# Replacing residues in an amidase minibinder

The starting design is a 68-residue minibinder that lays an N-terminal loop and two helices against its target, a nicotinamidase-related amidase from Rhodobacterales.

Target sequence: MTATALLLIDLQHAFAMRTAAGVPRSNPGAEAAIARLVSQARARGVAVMHVHHDDPNPASAFRADQPGGQPLPCAAPLPGEPVFFKTGSSGFSGTGLSTALQDIGITRLIVAGAAIDYCVSSTVRAASDLGFAVDLVTDAVFGFAATGPDGAVHDPDIVLSVTLAALGADFARLVTADTVVWPAA

Starting design: MNYAKLFKSEETLKTYLESLISQFGRYKKAAEEAKEEGDEEEYEDLIEQLEEVKELIEEALEEIEKAQ

This is the structural model for those sequences.
């Protein structure tokens, strides 16, 4: 067992439903990058851990018992891969993820998922504060437009760029799927 | 990878068990849908996955008992 895990955040069908409805998104190639990371982690015996959102709001597409809560194909859990369910933004909040990572000696996380400015940002910041080394895979994350308090709409690429700048400054090392360094076998 | 053998705490093992139960429910629902659609190959694949998850649930329960 290596000290590195692949941590996949909220890769659920609700995001595909947004794309099908015509909602613009950053990183249109993210699913392919994610699938590559998952394949590489599994081939190398790197732990693969999934965080899924289970929103208590009955109108939310992210309910675990609804189609939107089901995994995206690029990151479908294999039988036995852990899935941590959260109701908040951070994958560490109320999920047991920190204890599970410590139980198996994980000290470094390779992170992919969505949305970059929400659950990914919260989880990366929490992981860093808890002492994990974080590699954030910038072409394996995605997000959507954001509307500011003045009503201005910021394009998905702007949201991605600004969030990555903040995360890369103090919380994570920014990598791509091509530059991820996998632990030695 | 056998996560039930790797996890040390009763708390983590119980969280893992909840994950496995959720996976079982998902495969069971998908198998029911494949059967209704007459997709015999998909149905057989999903039944195999259900049996695999069932075995993982039994193992996690054993490890929880040992951790108590």
């Amino acid at each position: 067992m290596t000290a590195t895990a692949l941590l996949l955040i909220d890769l659920q069908h609700a995001f595909a439903m947004r794309t099908a409805a015509g909602v613009p998104r950053s990183n249109p190639g993210a699913e392919a990058a994610i699938a590559r990371l998952v394949s590489q982690a599994r081939a190398r015996g790197v732990a693969v851990m999934h965080v899924h959102h289970d929103d208590p709001n009955p109108a939310s597409a992210f309910r675990a018992d609804q189609p939107g809560g089901q995994p995206l194909p690029c990151a479908a859990p294999l039988p036995g891969e852990p899935v941590f369910f959260k109701t908040g933004s951070s994958g560490f909040s109320g999920t047991g993820l920190s204890t599970a990572l410590q139980d198996i000696g994980i000290t470094r996380l390779i992170v992919a998922g969505a949305a970059i400015d929400y659950c990914v940002s919260s989880t990366v910041r929490a992981a860093s504060d808890l002492g994990f080394a974080v590699d954030l895979v910038t072409d394996a994350v995605f997000g959507f437009a954001a509307t500011g308090p003045d009503g201005a709409v910021h394009d998905p690429d702007i949201v991605l760029s600004v969030t990555l700048a903040a995360l890369g400054a103090d919380f994570a090392r920014l990598v791509t799927a091509d530059t991820v360094v996998w632990p030695a076998a | 990878m056998n996560y039930a053998k790797l996890f040390k705490s009763e708390e983590t093992l119980k969280t893992y068990l909840e994950s496995l139960i959720s996976q079982f429910g998902r495969y069971k629902k998908a198998a029911e849908e494949a059967k209704e659609e007459g997709d015999e190959e998909e149905y057989e694949d999903l039944i195999e996955q259900l049996e695999e998850v069932k075995e993982l649930i039994e193992e996690a329960l054993e490890e929880i008992e040992k951790a108590q």

The binder's loop lies near target Ala47, Pro82 and Ile104. Its first helix runs along the target strand from Val83 to Phe85, and its second covers target Pro79. Every structure and every effect on binding described here is computed, not measured.

## Phenylalanine 7 to leucine

What is the predicted consequence of changing phenylalanine 7 to leucine?

Prediction: Binding becomes weaker. In the binder's loop, Phe7 rests against target Met49, Pro82, Ala100 and Ile104. Leucine reaches only Ala100, probably being too small to span this nonpolar patch, and binder Tyr3 and Ser9 lose hydrogen bonding. Phe7 stays.

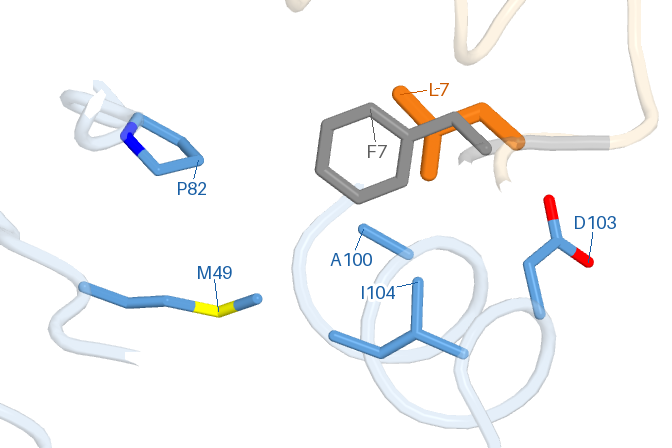
Phenylalanine 7 (gray) to leucine (orange), with target Met49, Pro82, Ala100 and Ile104 in blue. In every panel, a dashed line is a polar contact in that particular model; only those that persist from model to model count as bonds in the text.

## Serine 9 to alanine

Is serine 9 to alanine likely to strengthen binding?

Prediction: No, it probably weakens it greatly. Binder Ser9, in the loop, hydrogen-bonds to target Asp103 through both side chain and backbone. With alanine, the binder cannot be placed reliably, suggesting that the hydroxyl helps anchor the loop. Ser9 is retained.

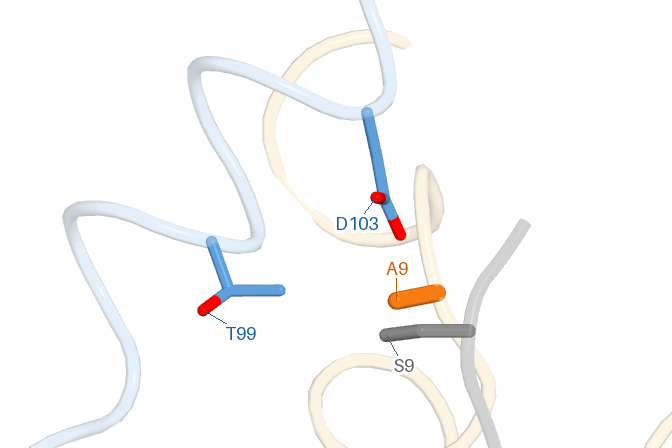
Serine 9 to alanine, overlaid on the earlier pose beside target Thr99 and Asp103.

## Tyrosine 3 to leucine

Is tyrosine 3 to leucine expected to impair binding?

Prediction: Yes, binding is impaired. The binder's loop residue Tyr3 touches target Ala47, Gly80 and Pro82 and hydrogen-bonds to the Val48 backbone. Leucine, lacking both ring and hydroxyl, keeps only Pro82, while binder Phe7 slips from target Met49 and Pro82. The replacement is dropped.

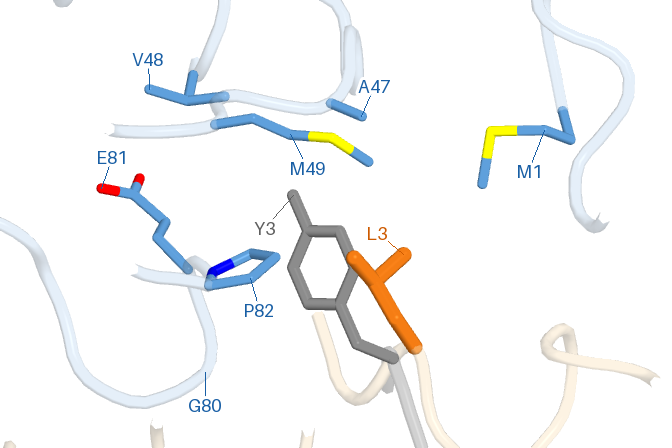
Tyrosine 3 to leucine, near target Ala47, Val48, Gly80 and Pro82.

## Tyrosine 16 to lysine

Is tyrosine 16 to lysine a predicted upgrade over the best design so far?

Prediction: No, it is a large downgrade. From the binder's first helix, Tyr16 lies against target Gly80 and Pro82 and hydrogen-bonds to the Gly80 backbone. The lysine design finds no dependable position, perhaps because a flexible, charged chain cannot stand in for the flat ring. Tyr16 stays.

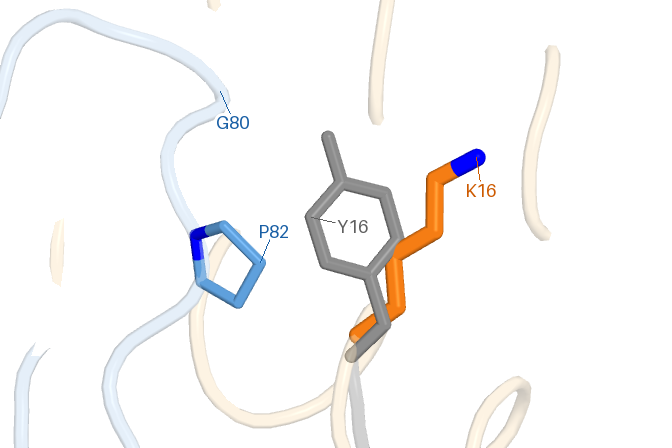
Tyrosine 16 to lysine, overlaid on the earlier pose beside target Gly80 and Pro82.

## Tyrosine 3 to lysine

After changing tyrosine 3 to lysine, does the modelled binder attach better?

Prediction: No, it attaches far less well. Lysine gives up the tyrosine's packing and hydrogen bond, merely grazing target Gly80. Binder Met1, Phe7 and Tyr16 also lose contacts, so the ring may steady the surrounding interface. Tyr3 remains.

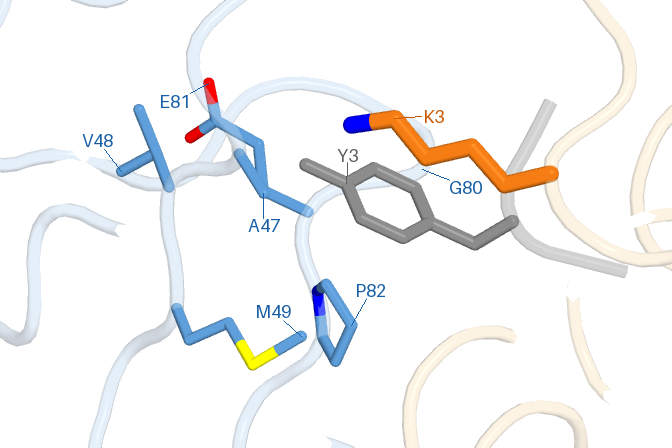
Tyrosine 3 to lysine, with target Ala47, Val48, Gly80 and Pro82.

## Glutamate 11 to proline

What does glutamate 11 to proline do to predicted binding?

Prediction: Binding is essentially unchanged. Neither residue touches the target steadily, though binder Lys8 stops leaning on target Asp103. Proline is probably tolerated because the position lies near the start of the first helix. It is not carried forward.

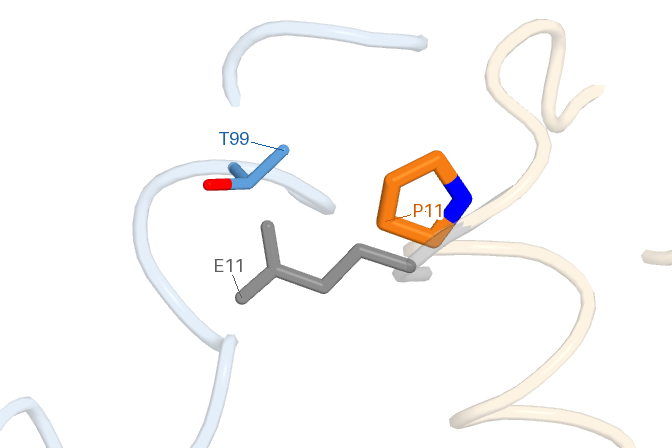
Glutamate 11 to proline, near target Thr99.

## Phenylalanine 7 to asparagine

Is phenylalanine 7 to asparagine likely to strengthen binding?

Prediction: No, it probably weakens it severely. The design has no trustworthy placement on the target. Small, polar asparagine presumably cannot cover the nonpolar surface that the ring occupies around target Met49 and Ile104. Phe7 is kept.

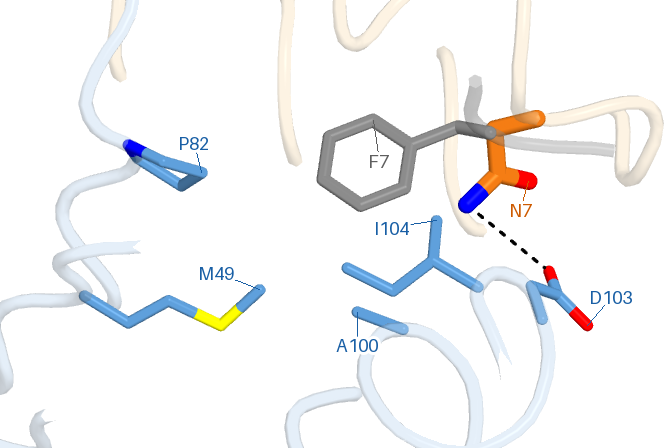
Phenylalanine 7 to asparagine, with target Met49, Pro82, Ala100 and Ile104.

## Phenylalanine 7 to tyrosine

Does phenylalanine 7 to tyrosine impair computed binding?

Prediction: Yes, it does. The ring still meets target Ala100 and Ile104 but leaves Met49 and Pro82. The added hydroxyl may be too bulky or too polar for this patch, so phenylalanine stays.

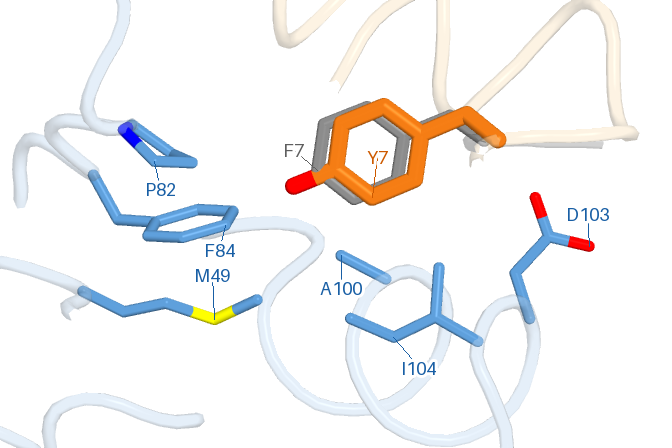
Phenylalanine 7 to tyrosine, among target Met49, Pro82, Phe84, Ala100 and Ile104.

## Glutamate 52 to aspartate

Is glutamate 52 to aspartate an upgrade for predicted binding?

Prediction: No, it is a sideways move. Either acidic residue reaches target Pro79 from the binder's second helix, so the difference in length seems unimportant. Glu52 remains.

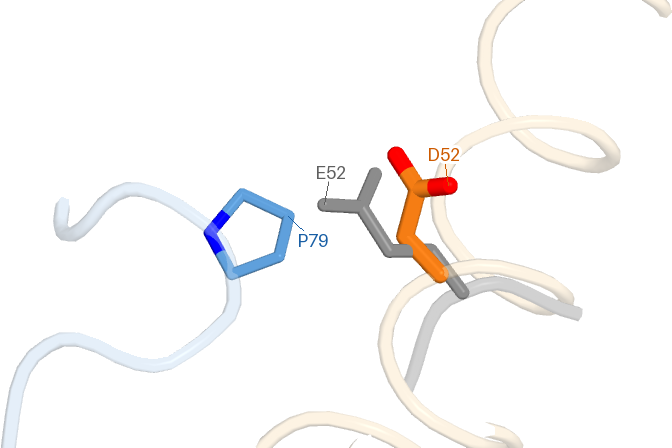
Glutamate 52 to aspartate, beside target Pro79.

## Threonine 15 to isoleucine

After changing threonine 15 to isoleucine, would you expect the binder to attach better?

Prediction: Yes, it attaches better. On the binder's first helix, Thr15 touches only target Phe84, whereas isoleucine also reaches Gly96 and Thr99. Some contacts elsewhere fade, but binder Glu11 and Thr12 gain packing on target Thr99 and Asp103, respectively. The larger nonpolar side chain probably fills the space between the target's strand and helix. Ile15 joins the best design so far.

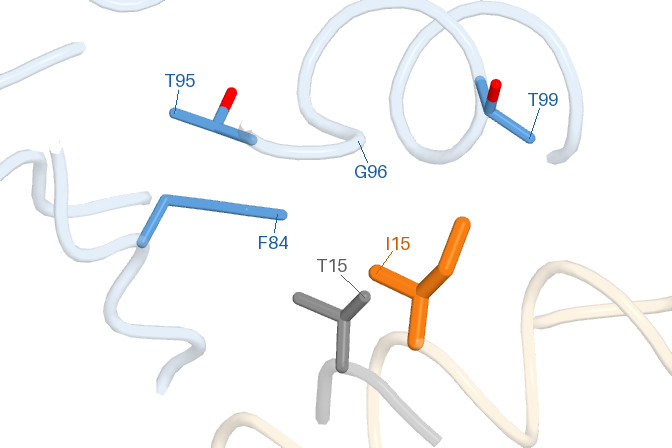
Threonine 15 to isoleucine, with target Phe84, Gly96 and Thr99.

## Leucine 6 to phenylalanine

What effect is leucine 6 to phenylalanine expected to have on the Ile15 design?

Prediction: Binding becomes weaker. In the binder's loop, Leu6 touches target Met1 and Ile104. Phenylalanine loses Ile104, and binder Met1 and Phe7 shed contacts too, suggesting that the bulkier ring displaces the loop. Leu6 stays.

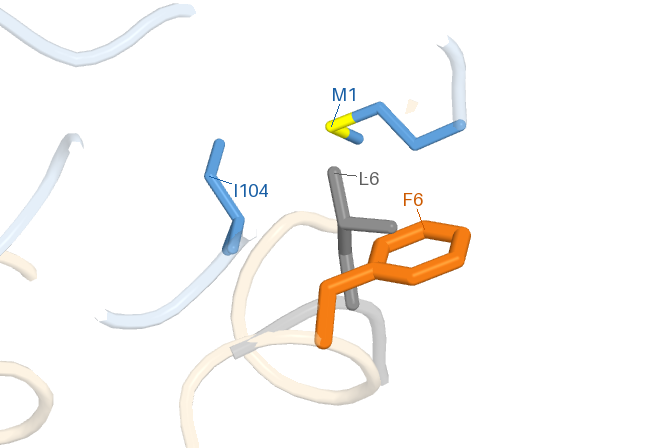
Leucine 6 to phenylalanine, beside target Met1 and Ile104.

## Glutamate 33 to asparagine

Is glutamate 33 to asparagine likely to strengthen binding?

Prediction: No, it is probably neutral. Glu33, on the binder's first helix, has no lasting target contact. Asparagine adds a hydrogen bond to the backbone of target Asp65, while binder Val53 leaves target Pro79. These changes may cancel, and the replacement is set aside.

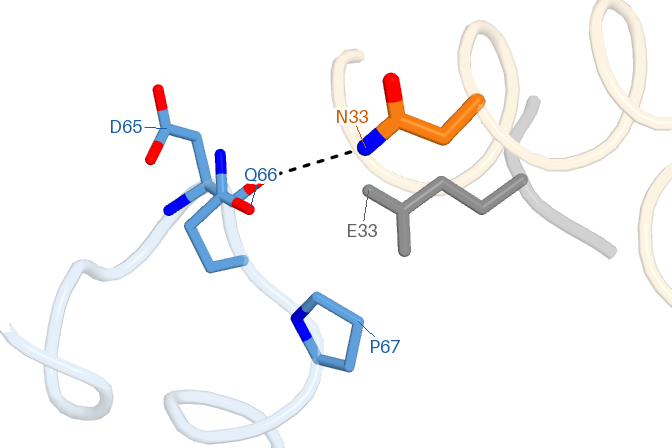
Glutamate 33 to asparagine, near target Asp65, Gln66 and Pro67.

## Tyrosine 3 to arginine

Is tyrosine 3 to arginine predicted to impair binding?

Prediction: Yes, severely. Tyrosine's hydrogen bond to target Val48 and its packing on Ala47 and Gly80 through Pro82 disappear, and arginine forms nothing steady instead. As with lysine, a long, charged chain seems ill suited to this site. Tyr3 is retained.

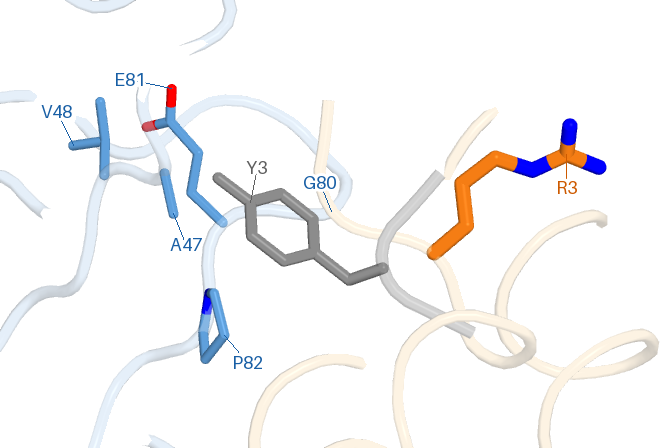
Tyrosine 3 to arginine, with target Ala47, Val48, Gly80, Glu81 and Pro82.

## Glutamate 11 to glutamine

Is glutamate 11 to glutamine a predicted upgrade over the best design so far?

Prediction: No, the two are about level. With Ile15 present, binder Glu11 rests on target Thr99, and glutamine does likewise. The charge appears to matter little, and Glu11 stays.

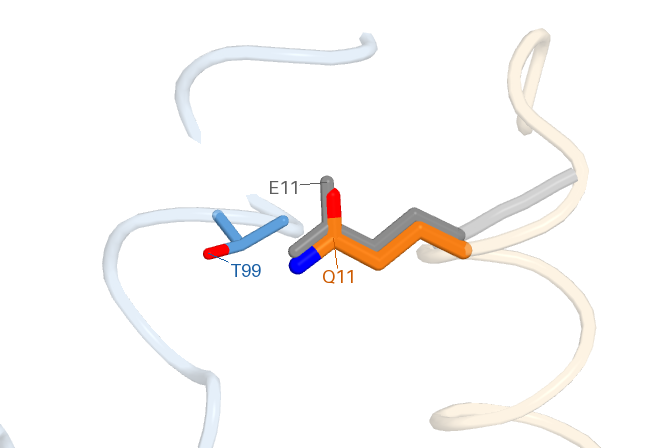
Glutamate 11 to glutamine, beside target Thr99.

## Glutamine 49 to tyrosine

After changing glutamine 49 to tyrosine, does the modelled binder attach better?

Prediction: Yes, it does. Gln49, on the binder's second helix, only brushes target Pro79. Tyrosine lies against target Leu78 and Pro79 and hydrogen-bonds to the Pro77 backbone. A ring tipped with a hydroxyl plausibly suits this loop's nonpolar side chains and accessible backbone. Tyr49 is adopted.

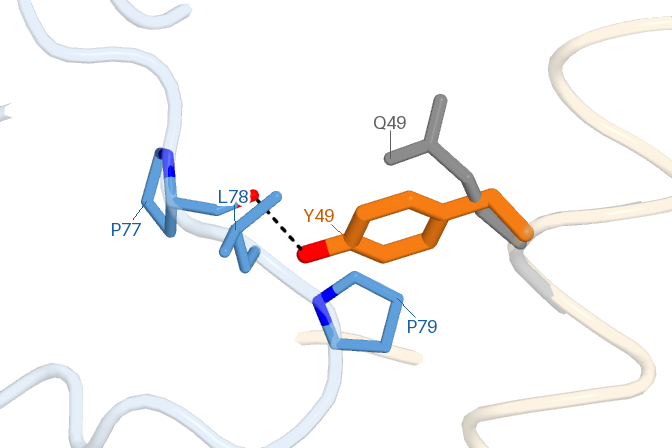
Glutamine 49 to tyrosine, with target Pro77, Leu78 and Pro79.

## What this target wants from a binder

The best design overall combines threonine 15 to isoleucine with glutamine 49 to tyrosine, and is predicted to bind better than the start.

Final design: MNYAKLFKSEETLKIYLESLISQFGRYKKAAEEAKEEGDEEEYEDLIEYLEEVKELIEEALEEIEKAQ

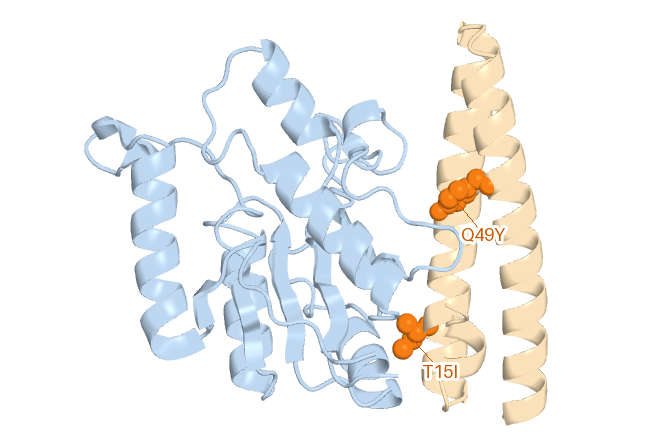
The final complex, with the target pale blue, the binder pale orange, and binder Ile15 and Tyr49 as orange spheres.

The predictions favor tyrosines at binder positions 3, 16 and 49, each pairing ring packing with a hydrogen bond to the target's backbone. They also favor leucine at 6, phenylalanine at 7 for the nonpolar patch around target Met49 and Ile104, serine at 9 for target Asp103, and isoleucine at 15 against target Gly96 and Thr99. Binder positions 11, 33 and 52 tolerate the replacements tried, without predicted gain.

The predictions argue against leucine at binder position 3, positive charges in place of Tyr3 or Tyr16, removing the Ser9 hydroxyl, a bulky ring at 6, and a smaller or more polar side chain at 7.